Our target is a DNA-packaging protein from Bacillaceae.

Target sequence: MIPVVEHVKQFLRIDGSEDDMLLTSLIAAAKEYVKNATGLTVDEENELQILAVTMLVTHWYENREPLGQANMLEFSLNSIFLQLSYCYPPPPDPVDI

Starting minibinder: DYLEIALERLKKEAKEALEELKEAEENGEDKSEIRFLFFKALSLVLAAINLEHYIKIRKKANQ

Backbone model:
């Protein structure tokens, strides 16, 4: 069981603690983002959920922009479409091709 | 079975999208393409999270 901040630091190759407050804030925001997108509270033992949190934090950290402000509409539509495809188990989609 | 196969395929697509994103960042592609690739990869990971949860719920219901 590894803390999320350690996963993020390993991914970003950060050795120090000077950005720990920023990373902690980004991690909290990313957990809320995933919770809002999936309806699931982030379980730190779930590899997919931690991957999503890590992706969000590293993206925001490297770009210094909150993901939701610049592209919120595009993200919301894509996430909704994918969730609808799998939450209502439709016939196999074209990805089987 | 069917849903398990779909989950594994979705994870594979998410991994490929992440690799595509990483390559685009390394090649210095423009910001709008990088942003699109990021959201594509993230959406696939989020969809995998939902499918994984749905499979777990269905397995409990069948027990």
């Amino acid at each position: 069981m590894i803390p999320v901040v350690e996963h993020v630091k390993q991914f970003l190759r950060i050795d120090g603690s000077e950005d720990d407050m920023l990373l902690t804030s980004l991690i909290a925001a990313a957990k809320e983002y995933v919770k809002n997108a999936t309806g699931l509270t982030v379980d730190e033992e779930n590899e997919l959920q931690i991957l999503a949190v890590t992706m969000l934090v590293t993206h925001w950290y490297e770009n210094r922009e909150p993901l939701g402000q610049a592209n919120m509409l595009e993200f919301s539509l894509n996430s909704i479409f994918l969730q609808l495809s799998y939450c209502y188990p439709p016939p196999p989609d074209p990805v089987d091709i | 079975d069917y849903l398990e196969i779909a989950l594994e395929r979705l994870k594979k697509e998410a991994k490929e999208a992440l690799e595509e994103l990483k390559e685009a960042e390394e090649n210095g592609e423009d910001k709008s393409e990088i942003r699109f690739l990021f959201f594509k990869a993230l959406s696939l990971v989020l969809a995998a999270i939902n499918l994984e949860h749905y499979i777990k719920i269905r397995k409990k219901a069948n027990q």

Every structure and every effect on binding here is a computer prediction, with nothing measured at the bench.

## Round 1: E25Y, I49L, E52Q

We begin with three changes to the binder. E25, on helix 1, sits near the like charge of target E62. On helix 2, I49 rests against target T38, L48 and Q49, while E52 hydrogen-bonds to target N46 and touches target L48.

The variant ranks far lower than its parent, the starting design, and cannot be placed reliably on the target. We can't tell which change is responsible, and we keep none.

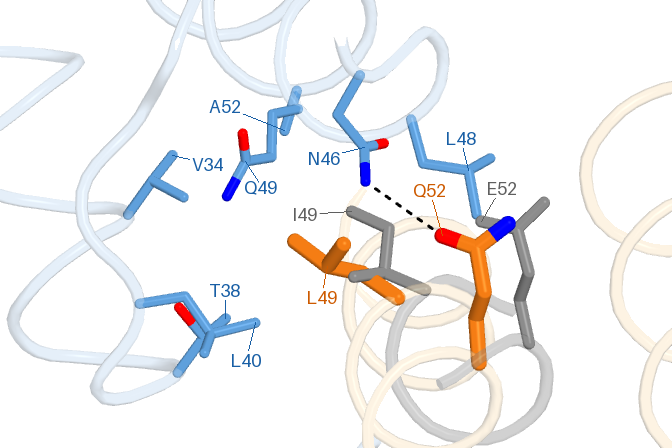
Binder changes I49L and E52Q, with old side chains in gray, new ones in orange, and target residues including T38, N46, L48 and Q49 in blue. Only one of the repeated predictions is pictured each time, with dashes for its possible hydrogen bonds; the description keeps to bonds found in a majority of the models.

## Round 2: F36N, E52S

Both changes fall on helix 2, where F36 has no consistent partner and E52 bonds to target N46.

Together they are expected to hurt badly, and no dependable binding geometry emerges. Serine may be too short for that hydrogen bond, though losing the phenylalanine could also disturb the binder's own fold.

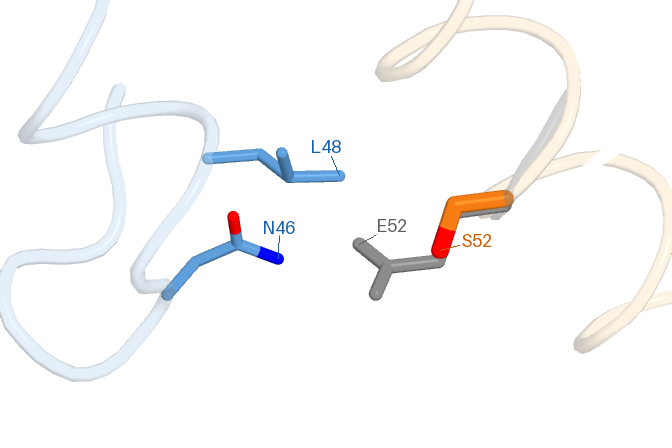
E52S overlaid on the parent's pose, beside target N46 and L48.

## Round 3: I49F

Now take a single change: an aromatic ring replaces the isoleucine lying against target T38, L48 and Q49.

This comes out far behind in the prediction, with no trustworthy placement. The site probably suits isoleucine's compact, branched shape, and being hydrophobic is not enough.

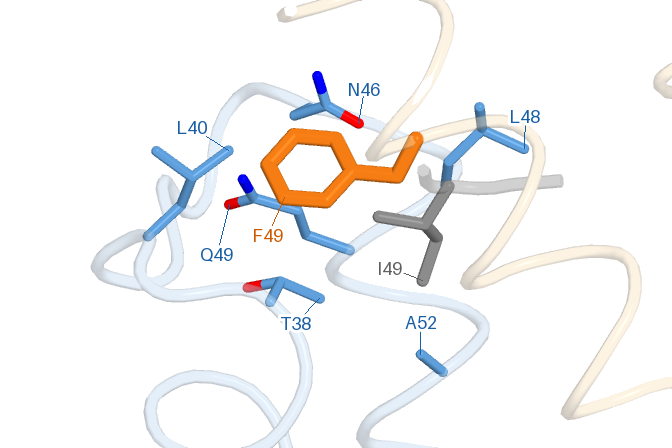
I49F among target residues including T38, L48 and Q49.

## Round 4: L18F, L21W

Next, two leucines on helix 1 become aromatic. L18 touches target L51 and M55, while L21 makes no lasting contact.

The ranking is about level, so the parent stays. The binder shifts: F18 adds target F11 to its partners, and W21 reaches target F11, M55 and T58. Salt bridges appear elsewhere, but binder E52 slips off target L48. Notice that new contacts need not add up to a predicted gain.

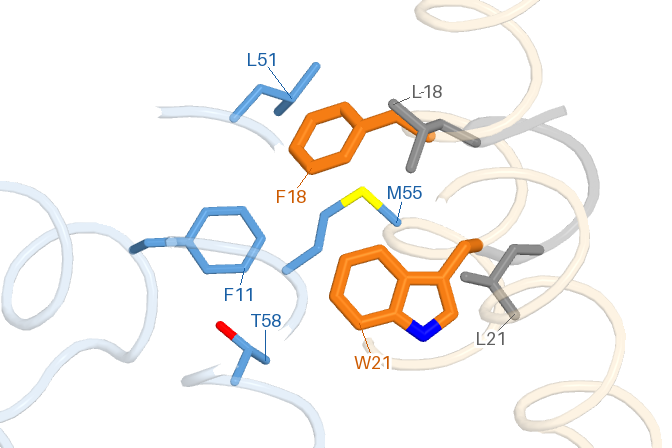
L18F and L21W with target F11, L51, M55 and T58.

## Round 5: K22M

Binder K22, on helix 1, has no regular partner on the target. Methionine keeps a long, flexible chain and removes the charge.

The prediction hardly moves, and the change is dropped. In a shifted pose M22 meets target F81, apparently to little benefit.

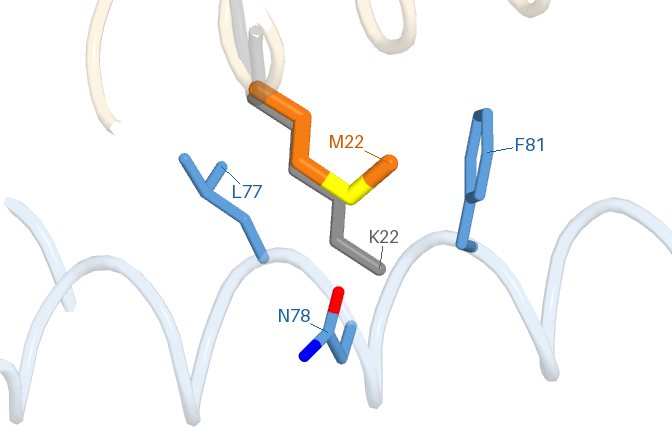
K22M near target L77, N78 and F81, with the parent overlaid on the new pose.

## Round 6: Y2H, H53N

Y2, at the start of helix 1, makes no consistent target contact. H53, on helix 2, leans on target L40.

The result is roughly a tie, leaving the parent in place. Binder N53 still touches target L40 as the pose adjusts, which suggests that this contact doesn't require a ring.

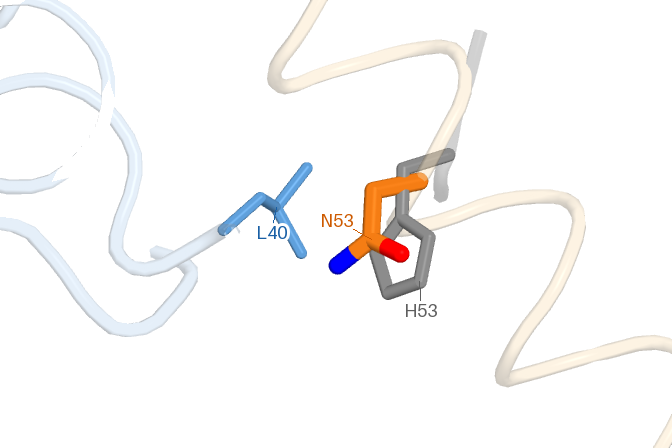
H53N next to target L40.

## Round 7: E13K, L44S, E52R

Here two charges are reversed and a leucine turns polar. Of the original binder residues, only E52 steadily engages the target, at N46 and L48.

The combination ranks far lower, and its position on the target is uncertain. Arginine cannot accept a hydrogen bond as glutamate does, which may matter at target N46, but the other changes could contribute.

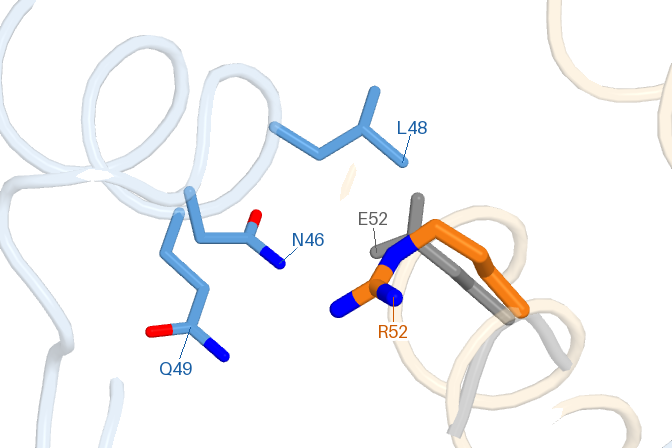
E52R placed on the parent's pose, near target N46, L48 and Q49.

## Round 8: D1S, L21W, F39Y

Neither D1, at the binder's tip, nor L21, on helix 1, has a steady partner. F39, on helix 2, just grazes target Y33.

This variant comes out ahead in the prediction and becomes the parent. W21 lies against target M55 and T58, Y39 brushes target Y33 and Y86, and S1 stays unengaged. As the pose shifts, binder K22 finds target F11 and binder L42 leaves target M55.

Tryptophan's broad ring covering a largely nonpolar patch is a plausible explanation. But it brings no net gain alongside L18F in round 4, and we can't separate it from its companions here.

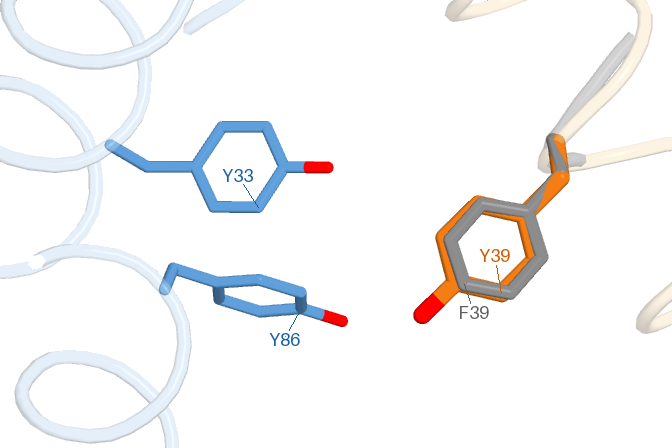
F39Y with target Y33 and Y86, the previous parent overlaid on the new pose.

## Round 9: K22M

We return to K22M, now in a parent whose lysine touches target F11.

It is expected neither to help nor to hurt, and lysine stays. M22 keeps the contact, while the binder shifts and its K11 loses target L48. Presumably lysine's hydrocarbon stem serves against that aromatic ring about as well as methionine.

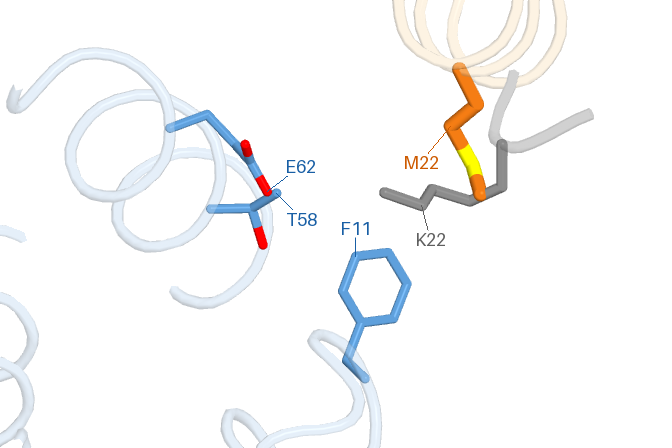
K22M with target F11, T58 and E62.

## Round 10: E26S, F38N, N50H

On helix 1, E26 only skims target R13. On helix 2, F38 nestles against target M55, L56 and H59, and N50 meets target T38.

The prediction puts this variant far behind, without a credible pose. Trading a well-packed ring for a small polar amide is the natural suspect, although this round doesn't isolate it.

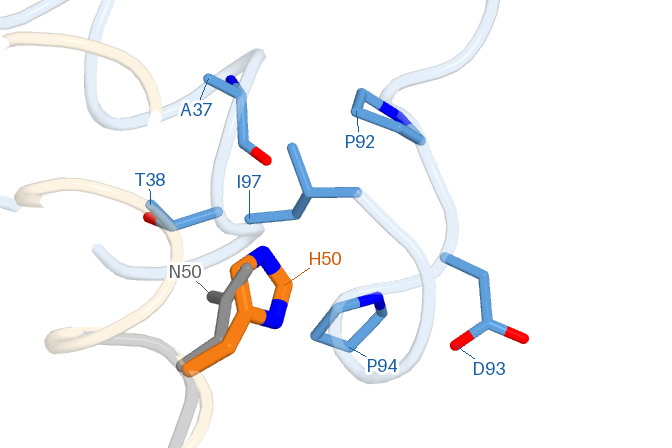
N50H on the parent's pose, near target residues including A37, T38 and P94.

## Round 11: E25K, E52N, K56R

Binder E25 faces the like-charged target E62. Toward the end of helix 2, E52 holds target N46 and L48, and K56 lightly brushes that same asparagine.

These changes are expected to hurt a great deal. K25 forms a salt bridge with target E62, but N52 and R56 have no stable partners, and binder N50 loses target T38. The losses along helix 2 may outweigh whatever the bridge offers.

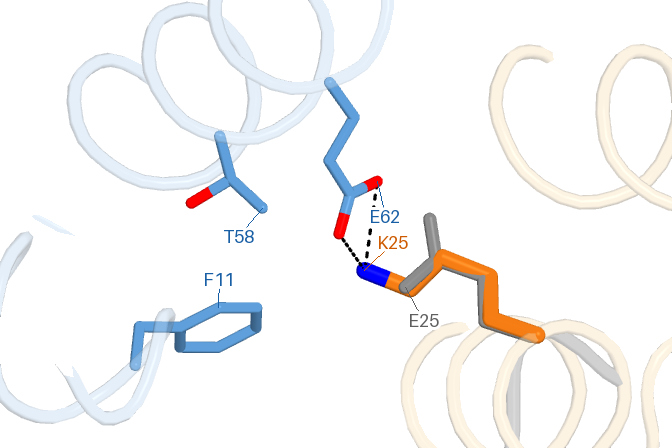
E25K near target F11, T58 and E62, with the parent overlaid on the new pose.

## Round 12: K11M, F38Y, E52K

K11, on helix 1, and E52, on helix 2, both touch target L48, with E52 also bonding to target N46. Binder F38 sits against target M55, L56 and H59.

The variant ranks far lower and yields no reliable complex. Every round replacing E52 has fallen sharply, which points toward the glutamate, though other changes always accompany it.

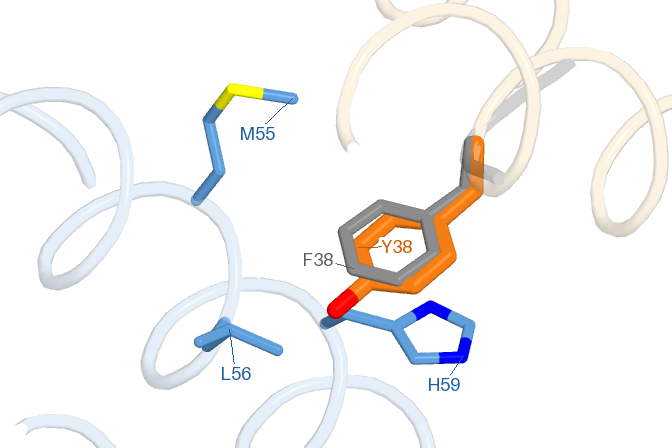
F38Y on the parent's pose, with target M55, L56 and H59.

## Round 13: Y39R, I57E

Two charges now enter helix 2. Y39 makes only glancing contact with target Y33 and Y86, and I57 has no regular partner.

The pair ranks higher, giving us a new parent. The pose moves, R39 lies against target C87, and binder N50 lets go of target T38. E57 remains unengaged. Arginine's reach may be useful, or glutamate may suit an exposed position; the contacts don't settle it.

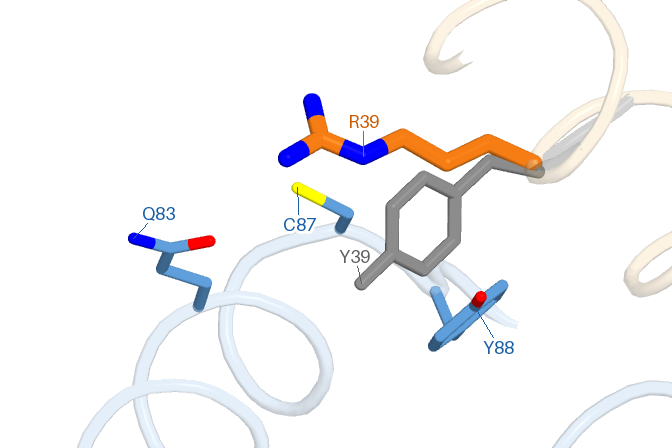
Y39R with target Q83, C87 and Y88, the previous parent overlaid on the new pose.

## Round 14: F38Y

This time F38Y comes alone, adding just a hydroxyl to the ring that contacts target M55, L56 and H59.

The change is expected to hurt, so phenylalanine stays. Y38 retains target H59 but loses M55 and L56. A polar hydroxyl is costly to bury, and it probably draws the ring off those hydrophobic side chains.

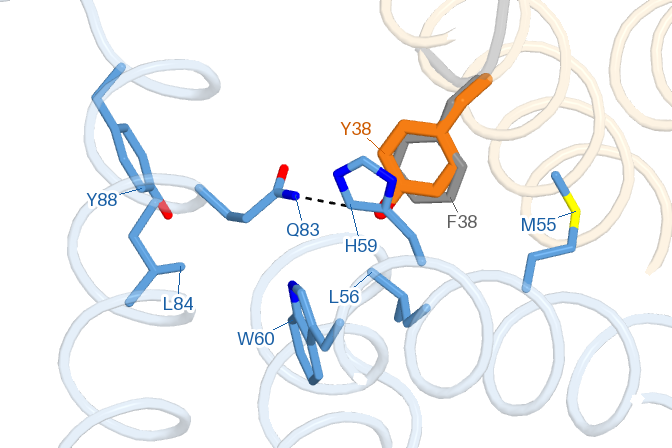
F38Y among target residues including M55, L56 and H59.

## Round 15: R39V, I49Y, K56A

All three positions lie on helix 2. R39 touches target C87, I49 fits against target T38, L48 and Q49, and K56 grazes target N46.

This one comes out far behind in the prediction. In a shifted pose, V39 meets target S76, L77 and I80, Y49 adds target L40 and N46, and A56 has no partner. Other contacts form too, but binder K11 and L46 lose target L48 and A37, respectively. Given round 3, a bulky ring at position 49 may be displacing the binder.

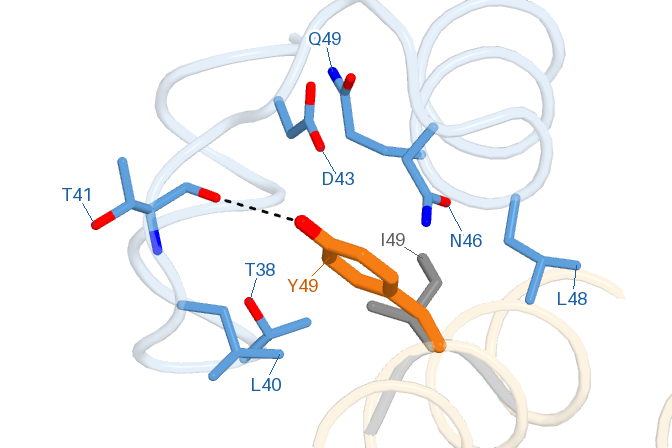
I49Y near target T38, L40, N46, L48 and Q49, with the parent overlaid on the new pose.

## Round 16: E25K

Now consider E25K by itself. In this parent, the helix 1 glutamate makes only marginal contact with target E62.

The change is expected to help, and we carry it forward. K25 lies along target E62 and forms a salt bridge, so the likely gain is attraction replacing repulsion. That suggests the drop in round 11 comes from the other changes, although the parent differs.

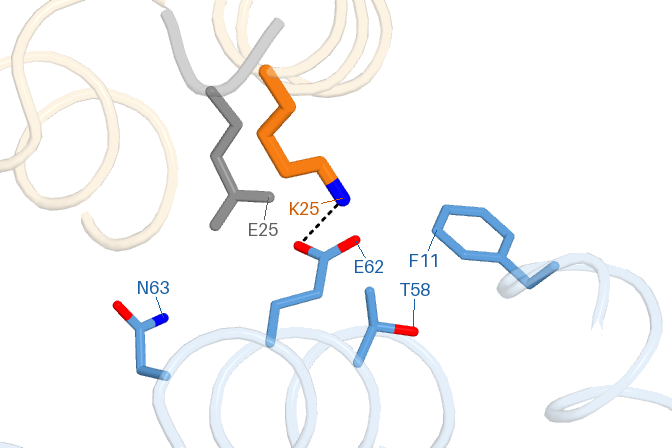
E25K with target F11, T58, E62 and N63.

## Round 17: W21L, V45E

W21, on helix 1, now covers target F11, M55, T58 and H59. V45, on helix 2, tucks against target L51 and A52.

The variant ranks far lower, with no convincing placement, and the parent stands. Leucine gives up the broad ring, and glutamate would push a charge into a nonpolar patch. Since earlier designs dock with L21, V45E is the stronger suspect.

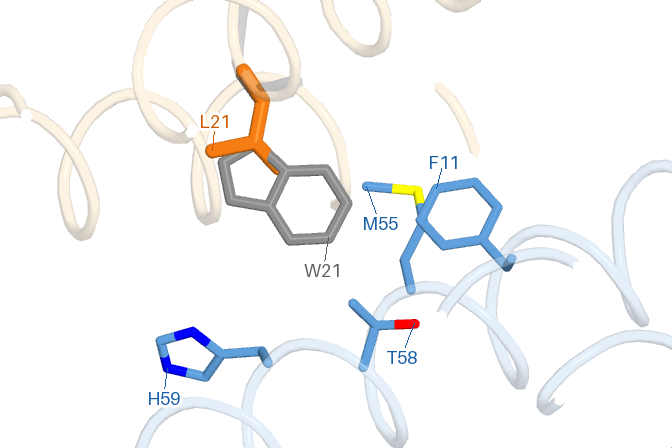
W21L on the parent's pose, with target F11, M55, T58 and H59.

## What this target wants

The best design comes from round 16 and ranks far higher than the start, with a confidently predicted interface. It carries D1S, L21W, E25K, F39R (by way of tyrosine) and I57E.

Final sequence: SYLEIALERLKKEAKEALEEWKEAKENGEDKSEIRFLFRKALSLVLAAINLEHYIKERKKANQ

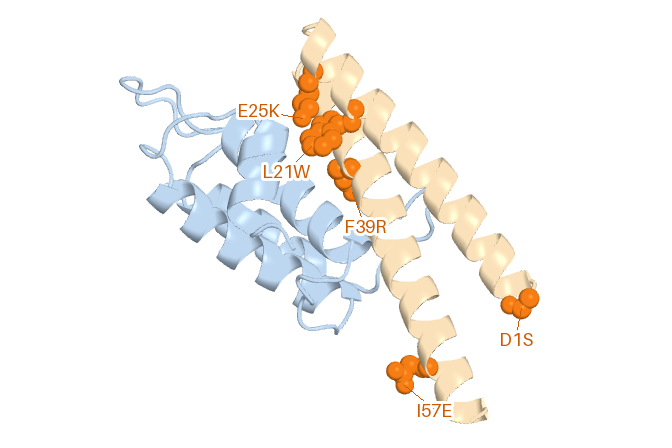
The final complex, with the target in pale blue, the binder in pale orange and side chains that differ from the start as orange spheres.

The predictions favor a closely fitted hydrophobic face on binder helix 2. That means phenylalanine at 38 against target M55, L56 and H59, and isoleucine at 49 against target T38, L48 and Q49, both supported by single changes. Between them, binder L42, V45, L46 and A48 fill out the nonpolar surface. Glutamate at 52, bonding to target N46, also looks important, though it is never changed alone.

On helix 1, they favor lysine at 25 opposite target E62, while binder K11 and L18 keep their original contacts. Tryptophan at 21, over target F11 and M55, belongs to a favorable combination. So does arginine at 39 on helix 2, which ends up against target Y86, but neither has its contribution isolated. Binder positions 22 and 53 appear more forgiving.

What the predictions disfavor is a polar group at 38, an aromatic ring at 49, a negative charge facing target E62 and, less certainly, a charge at 45 or any replacement of binder E52.